Scientist: How does a nanobody grip a surface where greasy methionine, leucine and phenylalanine side chains lie among charged ones? That is the problem this site on bacterial azurin poses.

The target sequence is: MFLAITKSASAQGSIQKVIIKSNDGMRFDLDEIKVQSGATIELTLVHTGKRTKEEMGHNFVLLQKEVEVRSFAMSVLDEKENGYIPESKEEIISFTKVIAGGESTTITFEAPPKGIYNFLCSVPGHFGLMKGKFIVE

The starting nanobody is: QVQLQESGGGLVQAGGSLRLSCAASGSIISKNIVGWYRQAPGKQREFVAISDGDLSNAAGSVKGRFTISRDNAKNTVYLQMNSLEPEDTAVYYCNVIVEKTQYWGQGTQVTVSA

Co-folded model of the target and the binder:
């Protein structure tokens, strides 16, 4: 996991790798991710299943502070052509494309300020089971 | 042990309406995420509509024509389908998420003739 970092020796520039898995059962393997403030996050979403993107595709969407999963997920149900991501990115810190079973995708982003954030899969119908907390400490 | 039973499917001409029902065992509809999915011949199952508390919405292809609703006293969720098109022909399934477990009904056939 990360850190270990002494706060003065690596106050910035540390890279924290995160792997989160999704599957044909419509689940993430984690409901909580902890990262350190100041880190650069390299997050890889893995789809361990076999189903197609249309049948059981998944993404990872990290929401801005205080954005609620339910209202966000309901607002993007028509955004299939945009990978279920709204045109306005005001509520989003970072997001992946939708991937099929057997695929992986990696995003890199700076850890947001210290706090607790929500993440989800925004593919329609998935948020009830596919959500969690992203904790920056 | 959640049990779901769909009903209300059938044959209807294009432009017609149907209301699907999904009766659940126990008193689970009022407190949980409920939804409708469908699978057309030769296609994969796709999302139709979802309700969670006082929020609801539908897939773009059926938005404005299909409406999900609940009757908490009857522990039943409905899908009102208006302005039906032949492309709406499918088996329709209801779905409920209870305590992180997903439950499906057996499905009801809807057939829309030209």
């Amino acid at each position: 996991m990360f850190l270990a970092i002494t706060k003065s020796a690596s106050a910035q520039g540390s890279i924290q790798k995160v792997i989160i898995k999704s599957n044909d059962g419509m689940r993430f393997d984690l409901d909580e991710i902890k990262v350190q403030s100041g880190a650069t996050i390299e997050l890889t979403l893995v789809h361990t299943g076999k189903r197609t993107k249309e049948e059981m595709g998944h993404n990872f969407v990290l929401l801005q502070k205080e954005v609620e999963v339910r209202s966000f997920a309901m607002s993007v149900l028509d955004e299939k052509e945009n990978g279920y991501i709204p045109e306005s990115k005001e509520e989003i810190i970072s997001f992946t494309k939708v991937i099929a079973g057997g695929e992986s995708t990696t995003i890199t982003f700076e850890a947001p300020p210290k706090g607790i954030y929500n993440f989800l899969c925004s593919v329609p119908g998935h948020f009830g089971l596919m959500k969690g907390k992203f904790i920056v400490e | 042990q959640v049990q779901l039973q769909e009903s209300g499917g059938g044959l209807v001409q294009a432009g017609g309406s149907l209301r699907l029902s999904c009766a659940a065992s126990g008193s689970i509809i009022s407190k949980n995420i409920v939804g409708w999915y469908r699978q057309a011949p030769g296609k994969q199952r796709e999302f139709v509509a979802i309700s969670d508390g006082d929020l609801s919405n539908a897939a773009g292809s059926v938005k404005g024509r299909f409406t999900i609703s609940r009757d908490n006293a009857k522990n039943t969720v409905y899908l009102q389908m208006n302005s039906l098109e032949p492309e709406d022909t499918a088996v329709y399934y209801c779905n409920v998420i209870v305590e992180k477990t997903q439950y499906w009904g057996q499905g009801t056939q809807v057939t829309v003739s030209a």

Colleague: It has to cover the nonpolar groups without stranding the charges. All structures and binding effects here are computed, not measured. Numbering runs sequentially along each chain, with no antibody scheme.

Scientist: Take N57L, in the binder's CDR2. The asparagine hydrogen-bonds to the backbone of target M74 and rests against L77.

Colleague: It comes out far behind the starting design in the prediction, with no reliable binding pose. Leucine cannot make that hydrogen bond, and its branched end may crowd the target.

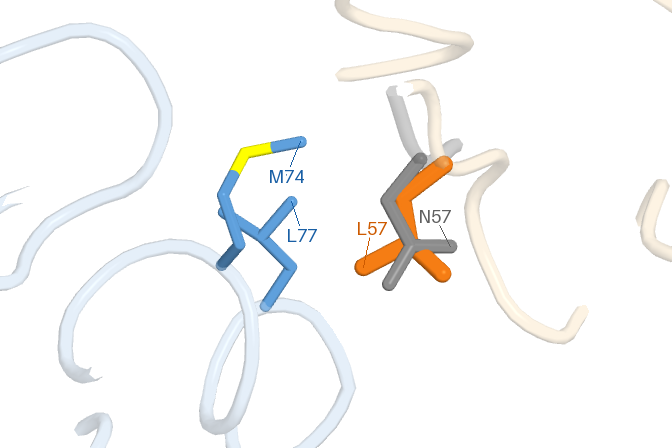
N57L beside target M74 and L77, with the old side chain gray, the new one orange and target residues blue. Here and below, any dashes link polar atoms that lie close in one sampled model; the description keeps to bonds found in a majority of the models.

Scientist: What about G53F? That CDR2 glycine only grazes target R70.

Colleague: The prediction puts it far behind, again without a trustworthy pose. The ring may not fit, or the loop may need glycine's flexibility.

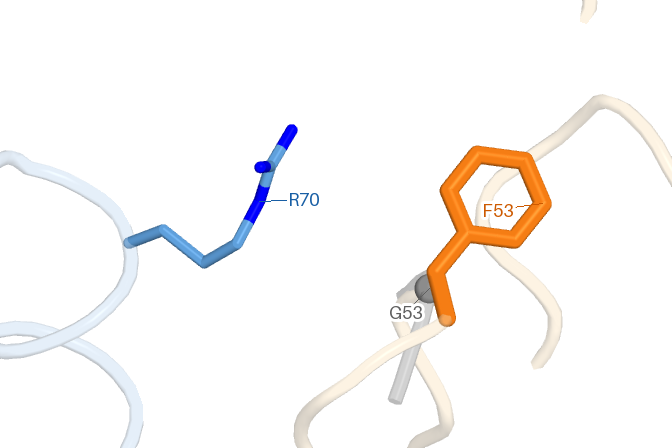
G53F with target R70.

Scientist: In CDR3, I97 lies against target G128 and L129. How does I97F fare?

Colleague: It falls far behind in the prediction, and no convincing complex forms. Phenylalanine is still hydrophobic, so its size and rigid shape are the likelier trouble.

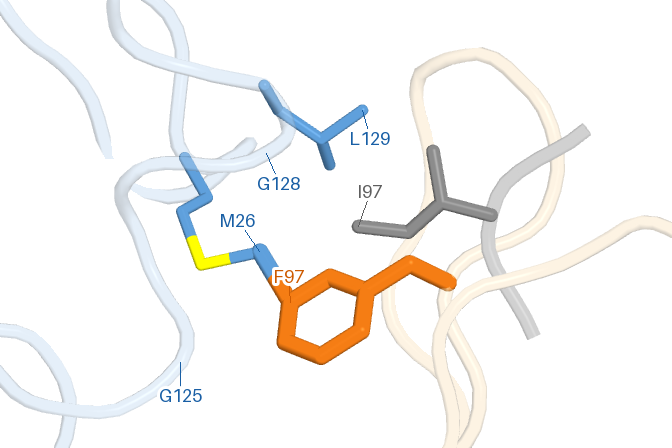
I97F with target M26, G125, G128 and L129.

Scientist: And A58S, where the CDR2 alanine brushes target L77 and D78?

Colleague: It comes out level, so the starting design stays. Serine just reaches D78, and its hydroxyl seems to find no useful partner.

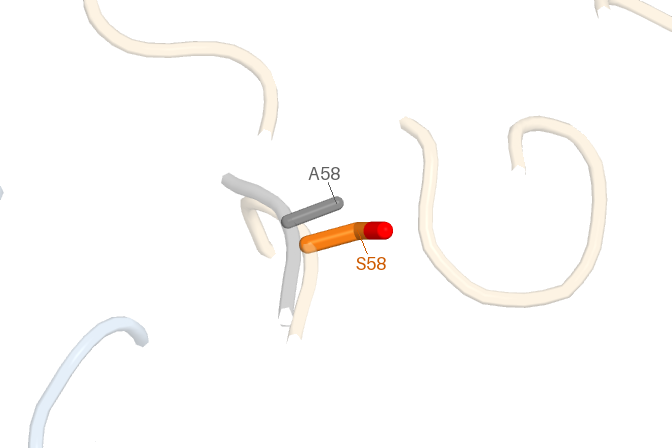
A58S, with no target residue close enough to draw.

Scientist: K31 in CDR1 has no lasting contact with the target. What does K31G do?

Colleague: This candidate lands far behind in the prediction, with its placement uncertain. The contacts don't explain that, though glycine might loosen the loop carrying binder I33, which meets target F127.

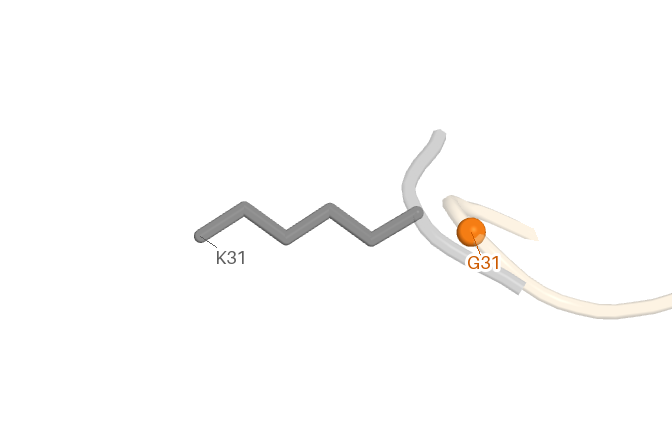
K31G, with no target residue near enough to show.

Scientist: Suppose we take N57G, at the asparagine that bonds to target M74's backbone and leans on L77.

Colleague: That comes out far ahead in the prediction and becomes the current lead. Glycine only skims M74 and L77, but binder I50 now packs against L77, while binder I97 loses target G128. Leucine and glycine both give up the hydrogen bond, so space probably separates them: removing the side chain may let the surfaces settle together.

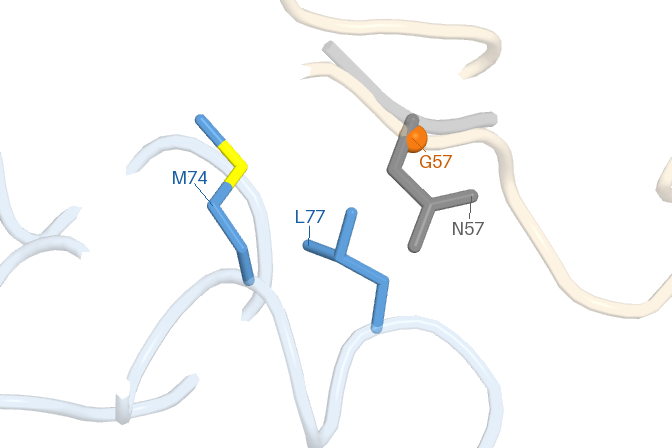
N57G with target M74 and L77.

Scientist: In the current lead, I97 keeps its contact with target L129. What happens with I97L?

Colleague: The prediction places it ahead, and it is carried forward with N57G. Leucine touches both G128 and L129. Branching one carbon farther from the backbone seems to let it reach the target's helix without the bulk of phenylalanine.

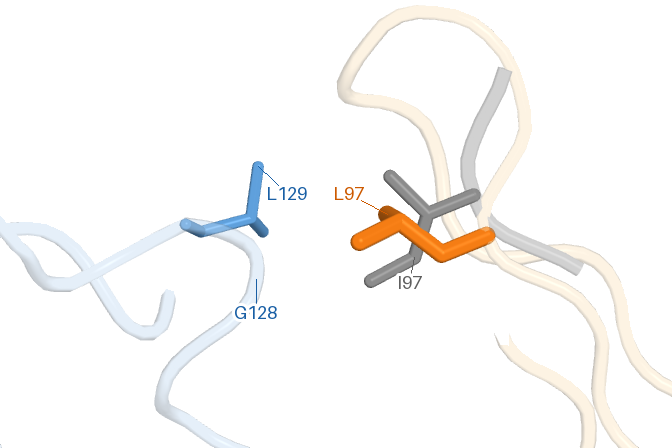
I97L with target G128 and L129.

Scientist: Does A58S matter on this background? The alanine still lightly touches target L77 and D78.

Colleague: The two come out about even, so alanine stays. Serine keeps both glancing contacts, suggesting that either small residue serves.

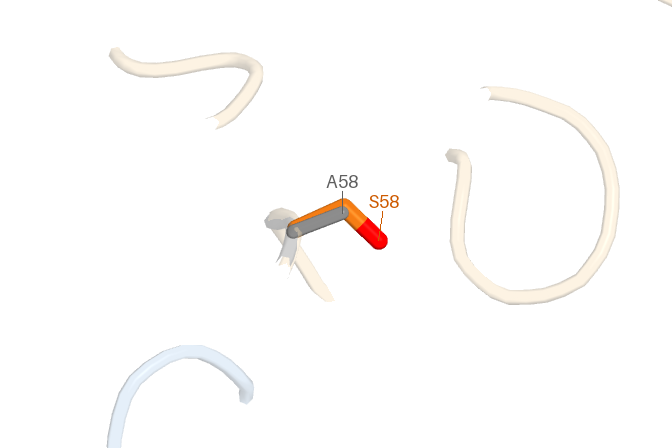
A58S on the updated binder, with no target residue within drawing range.

Scientist: How about T101Q, at a CDR3 threonine with no steady partner on the target?

Colleague: The prediction hardly moves, and the current lead stands. Glutamine finds no partner either, so its extra reach apparently goes unused.

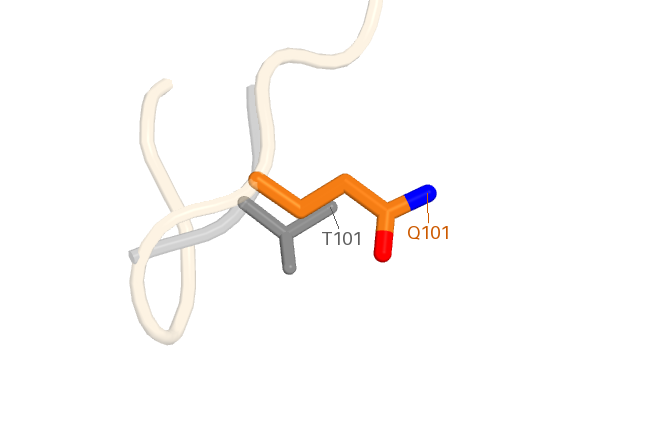
T101Q, with no target residue close enough to appear.

Scientist: V98, also in CDR3, makes no consistent target contact. What of V98Y?

Colleague: It comes out ahead in the prediction and joins the current lead. Tyrosine makes no steady contact itself, though the binder's framework Q44 now packs against target E54. The ring may influence how the loop or the whole nanobody sits, but the contacts don't establish a cause.

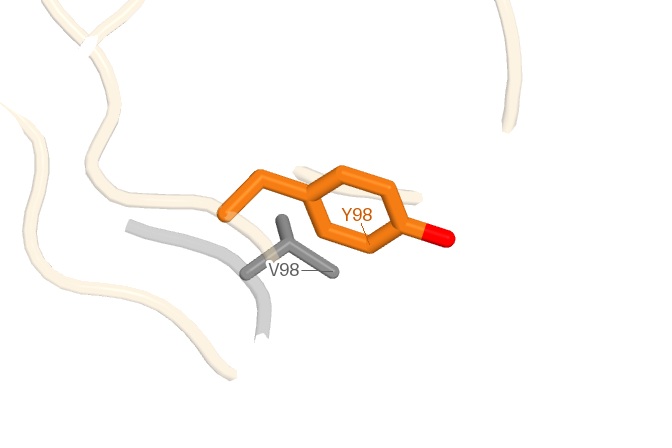
V98Y, with no target residue near enough to draw.

Scientist: Binder Q102, in CDR3, now rests on target M26. How does Q102K compare?

Colleague: It finishes behind in the prediction, so glutamine stays. Lysine keeps M26 and adds a hydrogen bond to the backbone of target G125. That bond may not repay the cost of drawing a charged group out of water.

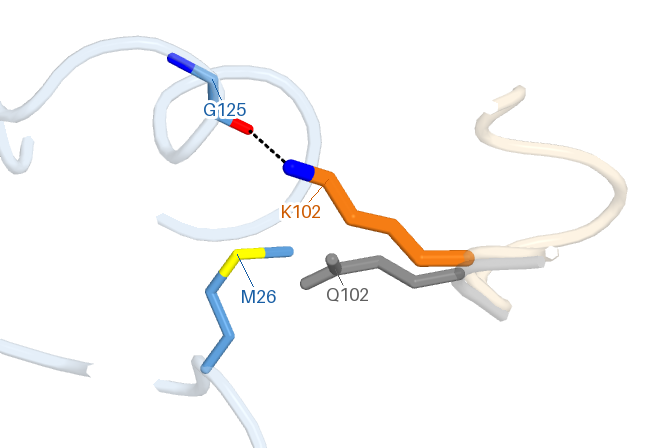
Q102K with target M26 and G125.

Scientist: And L55Q? This CDR2 leucine lies across target R70 and M74.

Colleague: The prediction has it behind the current lead. Glutamine holds M74 but loses R70. Binder D54 picks up packing on R70, while binder D52 loses target F127. A polar amide probably covers methionine and arginine's hydrocarbon stem less well than leucine does.

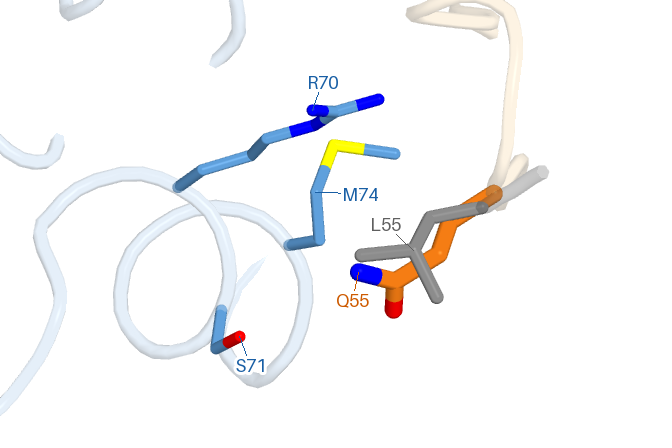
L55Q with target R70, S71 and M74.

Scientist: D54, in the same loop, forms a salt bridge with target R70. What does D54N change?

Colleague: It comes out roughly level and is not kept. Asparagine hydrogen-bonds to R70 instead, which seems to suffice, perhaps because binder D52 still offers a negative charge nearby.

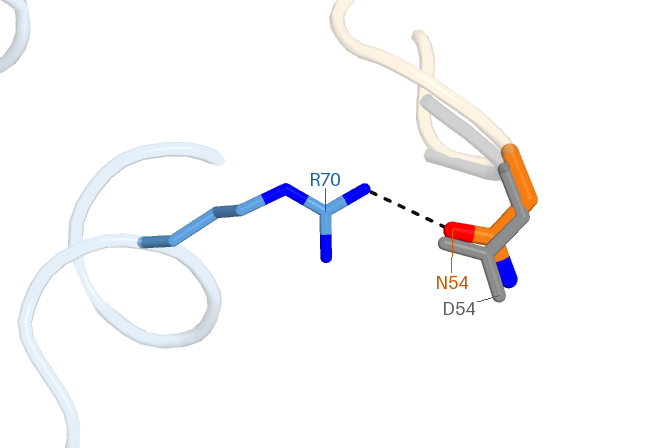
D54N with target R70.

Scientist: K100E reverses a charge in CDR3. The lysine has a backbone hydrogen bond with target R27 and packs against L129.

Colleague: Neither version pulls ahead in the prediction, so lysine remains. Glutamate preserves both contacts and adds a salt bridge to R27. Water may compete well enough for those charges that pairing them gains little.

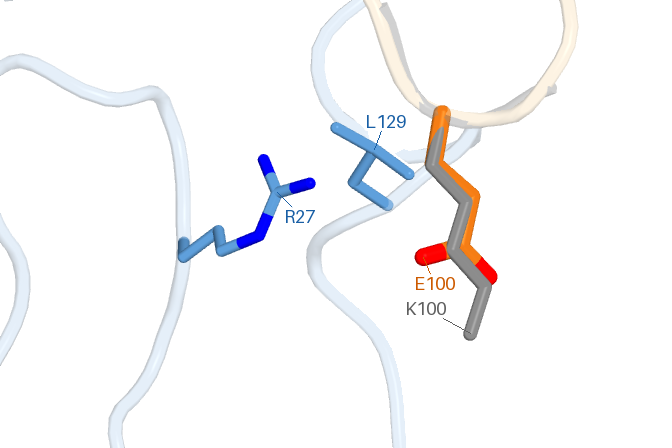
K100E with target R27 and L129.

Scientist: What about A59N, where the CDR2 alanine makes slight contact with target L77 and D78?

Colleague: That candidate drops behind in the prediction and is set aside. Asparagine grazes only L77. A larger polar group may fit poorly here, although such faint contacts explain little.

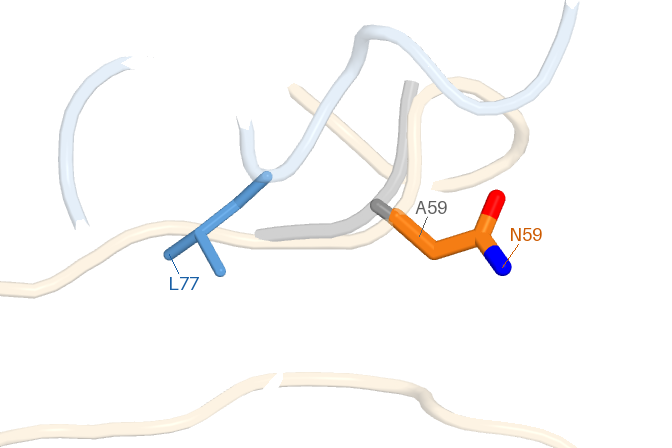
A59N with target L77.

Scientist: Consider D52V in CDR2. The aspartate has a salt bridge and a backbone hydrogen bond with target R70, and it touches F127.

Colleague: It comes out about even, leaving the current lead in place. Valine trades those contacts for packing on R70 and M74, and binder D54 also loses its salt bridge to R70. Nonpolar contact seems to make up for the lost charge pairing.

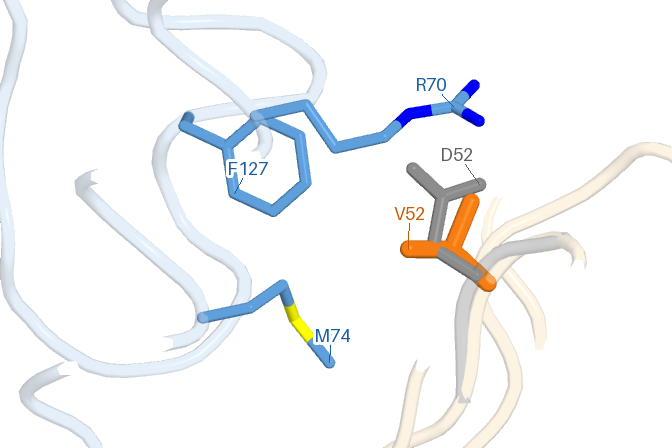
D52V with target R70, M74 and F127.

Scientist: Which design is best overall?

Colleague: N57G+I97L+V98Y, which comes out far ahead of the start in the prediction, with a confidently modelled interface.

Its sequence is: QVQLQESGGGLVQAGGSLRLSCAASGSIISKNIVGWYRQAPGKQREFVAISDGDLSGAAGSVKGRFTISRDNAKNTVYLQMNSLEPEDTAVYYCNVLYEKTQYWGQGTQVTVSA

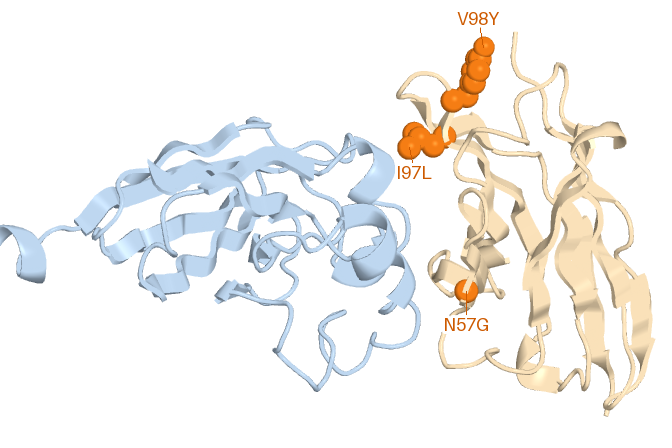
The final complex, with azurin pale blue, the binder pale orange and side chains that differ from the start as orange spheres.

Scientist: So what does this target want from a binder?

Colleague: The predictions favor well-fitted nonpolar cover. Binder I50 and L55 meet target M74, F47 and I50 meet L77, I33 meets F127, and L97 reaches M26, G128 and L129. Around them, binder Q44 hydrogen-bonds to target T52, K63 pairs with D78, and D52 and D54 pair with R70. Of these binder positions, 33, 44, 47, 50 and 63 are never varied, so their preferences are unknown.

The favored choices are glycine at 53 and 57, leucine at 55 and 97, small residues at 58 and 59, and glutamine at 102. Lysine at 31 and tyrosine at 98 are preferred despite making no steady target contact. Charge is negotiable at 52, 54 and 100, at least one mutation at a time.

The predictions argue against bulk at 53 and 57, phenylalanine at 97, glycine at 31, amides at 55 and 59, and lysine at 102. They favor shape and fit over an extra hydrogen bond or salt bridge.